# Fitting a nanobody to a helix-and-loop site on a Uma2 family endonuclease

This site asks a binder to cover small nonpolar side chains, pair with exposed backbone and accommodate nearby charges, all on one surface. The target is a bacterial Uma2 family endonuclease, possibly a single domain of it, and the binder is a 121-residue nanobody. Structures and binding outcomes alike are predictions, with no measured affinities behind them.

Target sequence: MFLAIERHVEANKLGEVFFAPVDVVLDEKNVVQPDLVFVSAANAGLLERRGIIGPPDLLVEIISASSLRRDRYDKRELYARFAVKEYWLADVANRSLEVLTLKPAAYQLLSCATNAGRIRSEVLPGFELDLASLD

Starting nanobody: QVQLVESGGGLVQAGGSLRLSCAASGYSLSNYRVGWFRQAPGKEREGVAAMAVGGGRALYADSVKGRFTISRDKGKNTVYLQMDSLKPEDTATYYCAASSPYNTDELWGQWGQGTQVTVSS

Predicted complex (target, then binder):
Amino acid sequence: MFLAIERHVEANKLGEVFFAPVDVVLDEKNVVQPDLVFVSAANAGLLERRGIIGPPDLLVEIISASSLRRDRYDKRELYARFAVKEYWLADVANRSLEVLTLKPAAYQLLSCATNAGRIRSEVLPGFELDLASLD
Amino acid sequence: QVQLVESGGGLVQAGGSLRLSCAASGYSLSNYRVGWFRQAPGKEREGVAAMAVGGGRALYADSVKGRFTISRDKGKNTVYLQMDSLKPEDTATYYCAASSPYNTDELWGQWGQGTQVTVSS
Repeated sequence: MFLAIERHVEANKLGEVFFAPVDVVLDEKNVVQPDLVFVSAANAGLLERRGIIGPPDLLVEIISASSLRRDRYDKRELYARFAVKEYWLADVANRSLEVLTLKPAAYQLLSCATNAGRIRSEVLPGFELDLASLD
Repeated sequence: QVQLVESGGGLVQAGGSLRLSCAASGYSLSNYRVGWFRQAPGKEREGVAAMAVGGGRALYADSVKGRFTISRDKGKNTVYLQMDSLKPEDTATYYCAASSPYNTDELWGQWGQGTQVTVSS
């Protein structure tokens, strides 16, 4: 999955992709370390030596049983408050991927797949990932 | 007393423009996410535009993208919604909202009383 995102971003010159460990400083009190970060070319001003300063276009979190509430509820609200455009929840154990896109009121489900199926993204135009191909 | 007060609504012909204002008293909006919502009779309230904490990034409903612009005036503690190319389907009561600084059950904790916008054909 992560390599597919990086290849798509590079091939289409959409911006920059960063894998964990990476610090995203949303503000002085809210620093997060997501599993993958995408910063669009238009948003490149966030890129500084000490990390990514401000809300990226895409954050991806790999969830586990121990982090489920934090990732599905607490982080979702935090990222909405700072206007992170898309938030993806990847569940390796259940082979599922949920793509959330931010609308003015809240995140809405844009795309999802379990075991098989294609997902899509508004911040990664033309990106498609077939979960069946990840075996 | 902490309040959000909308103004600038009214009657306008299709294709016209209006600018809504939302003045905050009792706290600074700079530390809050702010947004505009609307509700037509018989319909659910919908988010129209929002601006992130600290400003900068704005979000819009697809139905208004390219026509409406959210902005703010730091010196006046005021948020604006510029509405251009208005259509009859934009007719609604428009509400200003801000996210609470507290951990609450609601994503949007502060609401104004609303201002009516009516677009005639």

Numbering is sequential along each chain, with no antibody scheme applied. The site combines a helical stretch (E77, A80, R81, F82) with loops carrying P55, P56, A83, K85, P104 and A105. The starting nanobody, initially the running best, meets it with all three CDRs and framework residues F37 and D62. Every substitution is in the binder.

## 1. Positions 52, 57, 59 and 107

The mutant combines A to F at position 52, R to F at position 57, L to F at position 59 and L to N at position 107. Predicted affinity is far lower.

In the running best, binder R57 hydrogen-bonds to the backbone of target P55, P56 and A83, which a phenyl ring cannot do. The added rings may also crowd CDR2, but the mutant has no reliable pose to show this. The starting design stays.

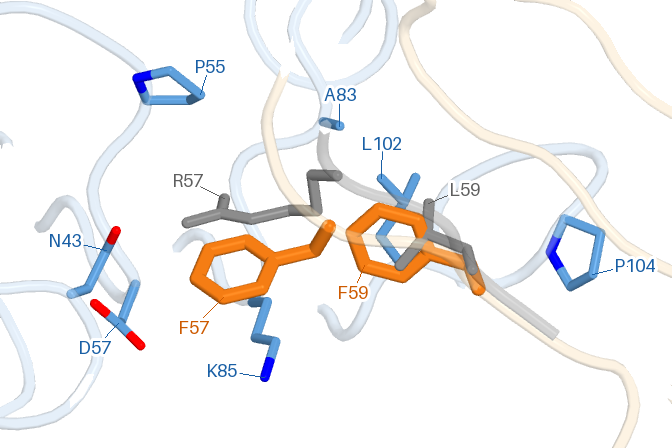
R to F at position 57 and L to F at position 59 near target P55, K85 and L102, with old side chains gray, new ones orange and target residues blue. Here and below, any dashes link polar atoms that lie close in one sampled model; the text goes by what most predictions agree on, which may be fewer bonds.

## 2. Positions 53 and 59

With V to I at position 53 and L to Y at position 59, the modelled interaction gets weaker.

Binder V53 rests against target R81 and F82, while binder L59 lies on target L102. Both replacements are larger and may fit less well, though the mutant's placement is too uncertain to tell. Neither is kept.

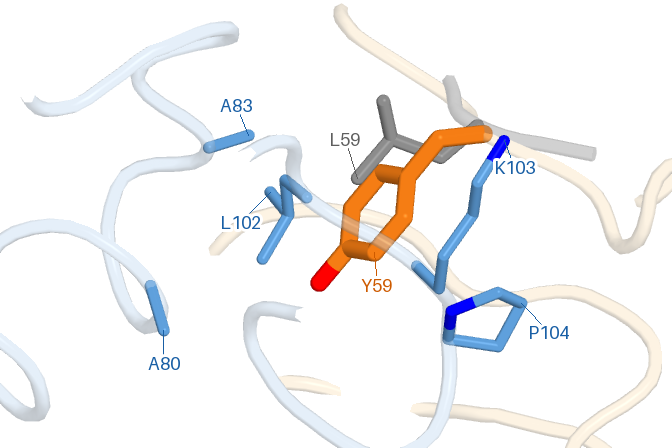
L to Y at position 59, with target L102, K103 and P104.

## 3. Positions 59 and 108

This mutant pairs L to Y at position 59 with W to Y at position 108 and comes out far behind in the prediction.

Binder W108 hydrogen-bonds to the backbone of target A105; no dependable geometry shows what tyrosine does instead. Every mutant so far has an aromatic at 59, which makes it a suspect, though it is never tested alone. The running best stands.

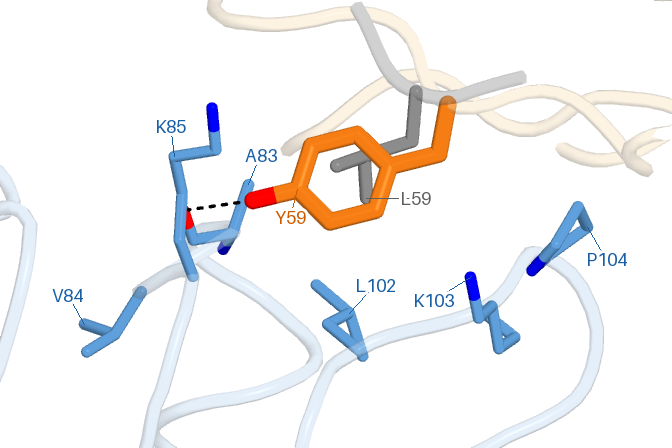
L to Y at position 59, with target A83, L102 and P104.

## 4. Positions 52, 57, 59 and 107

The substitutions are A to W at position 52, R to Y at position 57, L to I at position 59 and L to D at position 107. Predicted affinity is lower.

Binder W52 gains hydrogen bonds to the backbone of target A80 and R81, and I59 extends to target K103 and P104. However, binder Y57 lacks arginine's backbone bonds, V53 loses its contacts, and D107 only grazes target A105, where leucine touched E77 and A106. The losses apparently outweigh the gains, and the set is dropped.

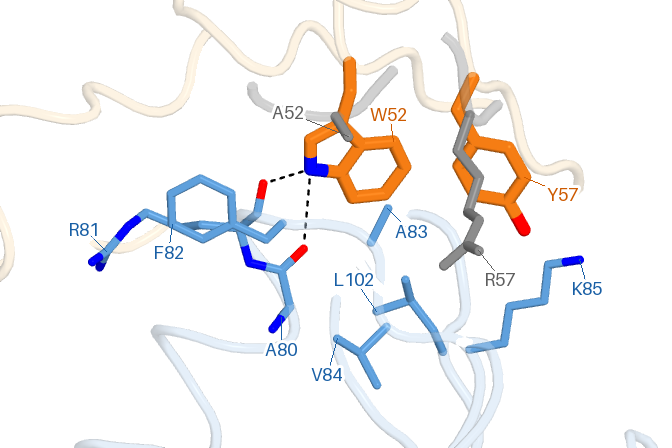
R to Y at position 57 and A to W at position 52, with target A80, R81, A83 and K85.

## 5. Position 33

The only substitution is R to L at position 33, in CDR1. The modelled interaction gets stronger.

Arginine hydrogen-bonded to the backbone of target A80, whereas leucine lies against target R81. A neutral, aliphatic side chain plausibly suits that arginine's hydrocarbon stem better than another positive charge does, even at the cost of a hydrogen bond. This mutant becomes the running best.

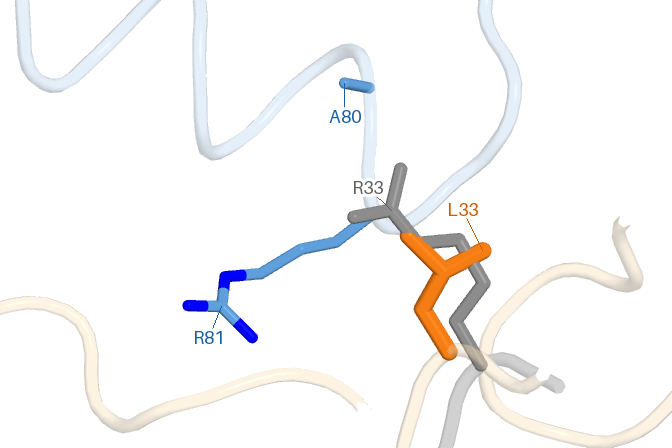
R to L at position 33, with target A80 and R81.

## 6. Positions 57 and 104

Combining R to L at position 57 with T to V at position 104 leaves predicted affinity far lower.

Binder L57 still touches target A83 but loses the backbone hydrogen bonds and the K85 contact. Position 104 stays peripheral, and binder S99 loses a hydrogen bond to target R81. Losing arginine seems the likelier cause, though it is not isolated. Both substitutions are discarded.

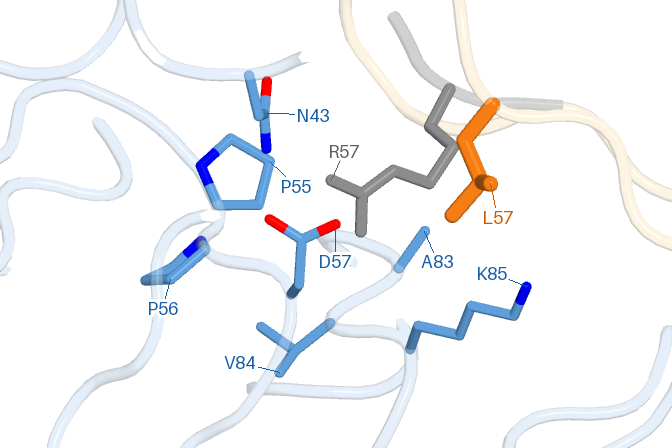
R to L at position 57, with target P55, P56, A83 and K85.

## 7. Positions 52 and 57

A mutant with A to V at position 52 and R to S at position 57 comes out behind in the prediction.

Binder V52 keeps alanine's contacts with target F82 and A83. Serine hydrogen-bonds to target K85 but seems too short to replace arginine's backbone bonds. Binder V53 again loses its contacts, and binder K65 approaches the like-charged target K103. Nothing carries forward.

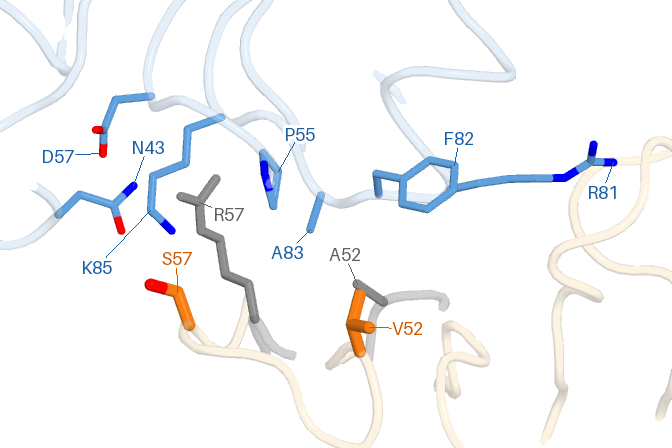
R to S at position 57 and A to V at position 52, with target F82, A83 and K85.

## 8. Positions 52, 53, 106 and 107

Here the substitutions are A to S at position 52, V to K at position 53, E to D at position 106 and L to N at position 107. The modelled interaction gets much weaker.

The mutant cannot be placed with confidence. Polar groups replace nonpolar ones facing target R81 and F82, including binder L107, which in the running best touches target E77, A80 and R81. Lysine could also repel R81. The running best is unchanged.

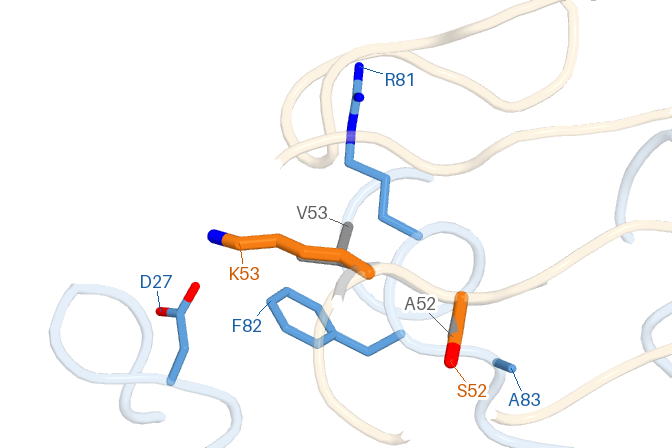
V to K at position 53 and A to S at position 52, overlaid on the earlier pose beside target R81, F82 and A83.

## 9. Position 104

With T to I at position 104 alone, predicted affinity is lower.

Both side chains merely brush target E77, so direct contacts explain little. The backbone of binder S100 loses a hydrogen bond to target R81, perhaps reflecting a shift in CDR3. Threonine stays.

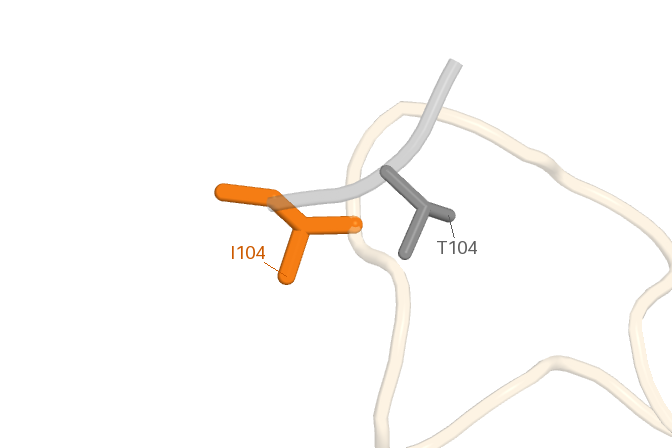
T to I at position 104, with the old binder overlaid on the new pose and no target residue near enough to draw.

## 10. Positions 56 and 108

The mutant carries G to A at position 56 and W to Y at position 108. It comes out ahead in the prediction.

The new methyl at 56 meets target P55, where glycine made no lasting contact. Binder Y108 lies against target A105 and hydrogen-bonds to the backbone of P104 instead of A105. These gains apparently offset the loss of hydrogen bonds from binder S99 and S100 to target R81.

Both substitutions join the running best, with the credit undivided. Tyrosine's acceptance at 108 adds to the suspicion of position 59 in mutant 3.

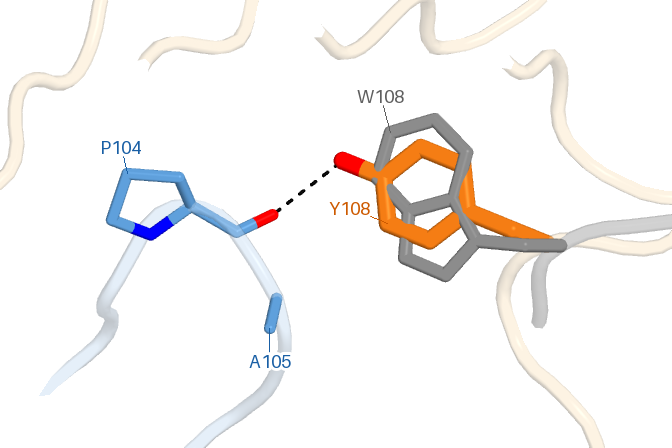
W to Y at position 108, with target P104 and A105.

## 11. Positions 53, 58, 100 and 109

This mutant brings V to P at position 53, A to T at position 58, S to G at position 100 and G to S at position 109. Predicted affinity is higher.

Proline keeps contact with target F82 but gives up valine's packing and backbone hydrogen bond with R81. Binder L107 gains contact with that arginine, A52 loosens, and R57 moves away from the charge of target K85. Positions 58, 100 and 109 make no steady contact before or after.

The contacts do not clearly explain the gain, and loop shape may contribute. All four substitutions carry forward.

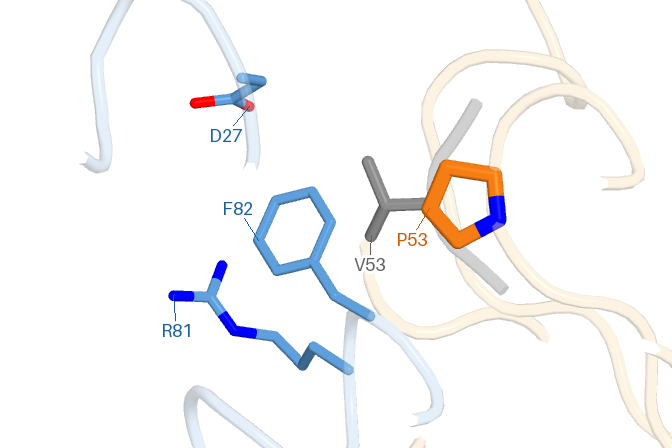
V to P at position 53, with target R81 and F82.

## 12. Position 108

After Y to V at position 108, the modelled interaction gets much weaker.

No trustworthy pose emerges. Valine lacks the reach and hydrogen-bond donor that tryptophan and tyrosine both offer the target's P104–A105 backbone, which probably accounts for the drop. Tyrosine is retained.

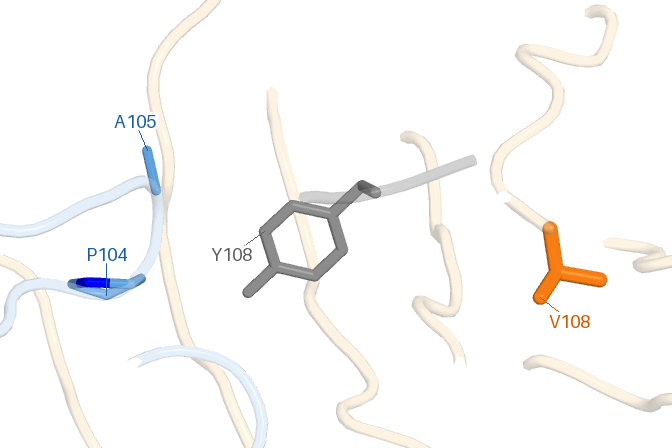
Y to V at position 108, overlaid on the earlier pose beside target P104 and A105.

## 13. Positions 33, 53, 57 and 106

The mutant combines L to Y at position 33, P to L at position 53, R to M at position 57 and E to K at position 106. It comes out behind in the prediction.

Binder Y33 hydrogen-bonds to the backbone of target A80, L53 trades target F82 for P55 and A83, and K106 stays peripheral. Methionine forfeits arginine's backbone bonds and the salt bridge it makes with target D57 in the running best. Binder A56, S99 and Y108 also lose packing. These losses plausibly dominate, and the set is dropped.

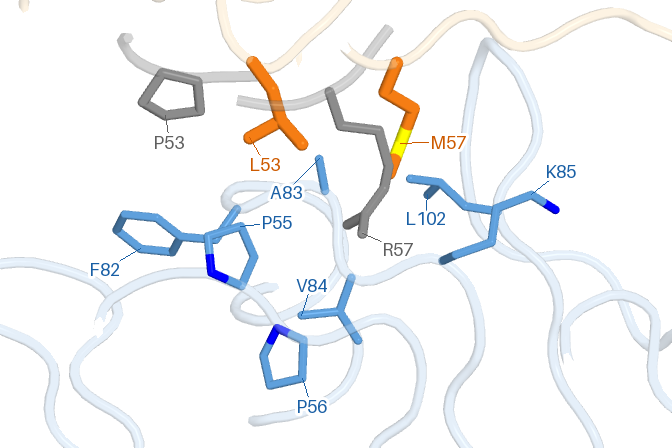
R to M at position 57 and P to L at position 53, with target P55, F82 and A83.

## 14. Positions 50, 52, 104 and 107

The substitutions are A to L at position 50, A to M at position 52, T to R at position 104 and L to Y at position 107. Predicted affinity is far lower.

Each adds bulk, including where binder A50 meets target P104 and binder L107 meets target A80 and R81. Crowding is possible, but the pose is too uncertain to confirm it. None is kept.

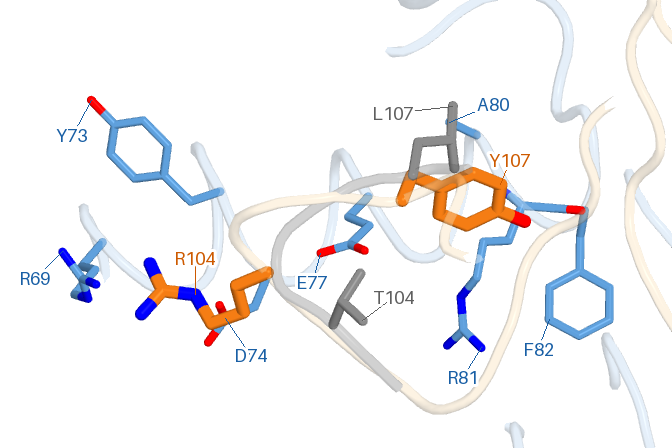
L to Y at position 107 and T to R at position 104, overlaid on the earlier pose beside target E77, A80 and R81.

## 15. Positions 57, 105, 107 and 108

With R to P at position 57, D to L at position 105, L to A at position 107 and Y to E at position 108, the mutant comes out far behind in the prediction.

It has no well-defined placement. Binder D105 had no steady contact, but the other substitutions remove arginine's bonding network, leucine's packing and tyrosine's ring together, probably too much to lose. The running best holds.

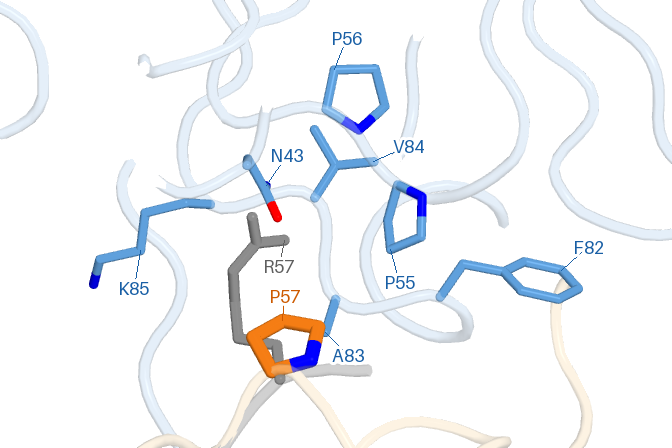
R to P at position 57, overlaid on the earlier pose beside target P55, P56 and A83.

## What this target wants from a binder

The best design is mutant 11, which also carries the substitutions of mutants 5 and 10. Its predicted affinity is far higher than the start's, and its interface is modelled with confidence.

Final nanobody: QVQLVESGGGLVQAGGSLRLSCAASGYSLSNYLVGWFRQAPGKEREGVAAMAPGGARTLYADSVKGRFTISRDKGKNTVYLQMDSLKPEDTATYYCAASGPYNTDELYSQWGQGTQVTVSS

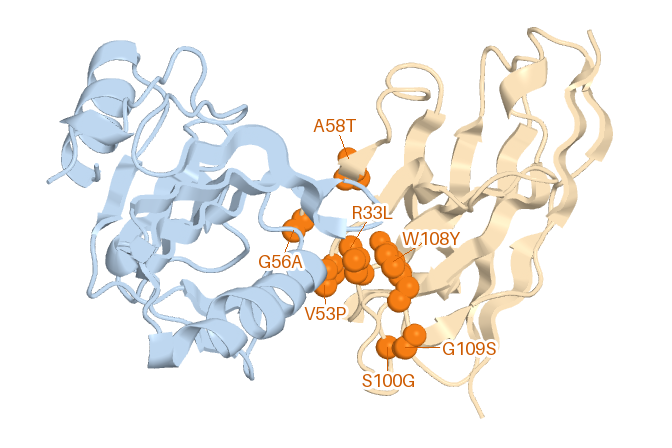
The whole final complex, with the target pale blue, the binder pale orange and side chains that differ from the start as orange spheres.

The predictions favor long side chains that hydrogen-bond to exposed target backbone. Binder R57 reaches target P55, P56 and A83 and pairs with D57; every mutant replacing it falls behind, though always with other substitutions. Position 108 appears to need an aromatic donor beside target P104 and A105.

Around these anchors, they favor modest nonpolar side chains: binder L33 and L107 against target R81, P53 against F82, A56 against P55, A50 against P104 and L59 against L102. Binder F37 on target A105 and the salt bridge from binder D62 to target K103 persist, but are never varied.

The clearest things to avoid, each tested alone, are arginine at binder position 33, isoleucine at 104 and valine at 108. Combined substitutions also argue, less firmly, against aromatics at 59, extra bulk at 50 or 52 and polar residues at 107.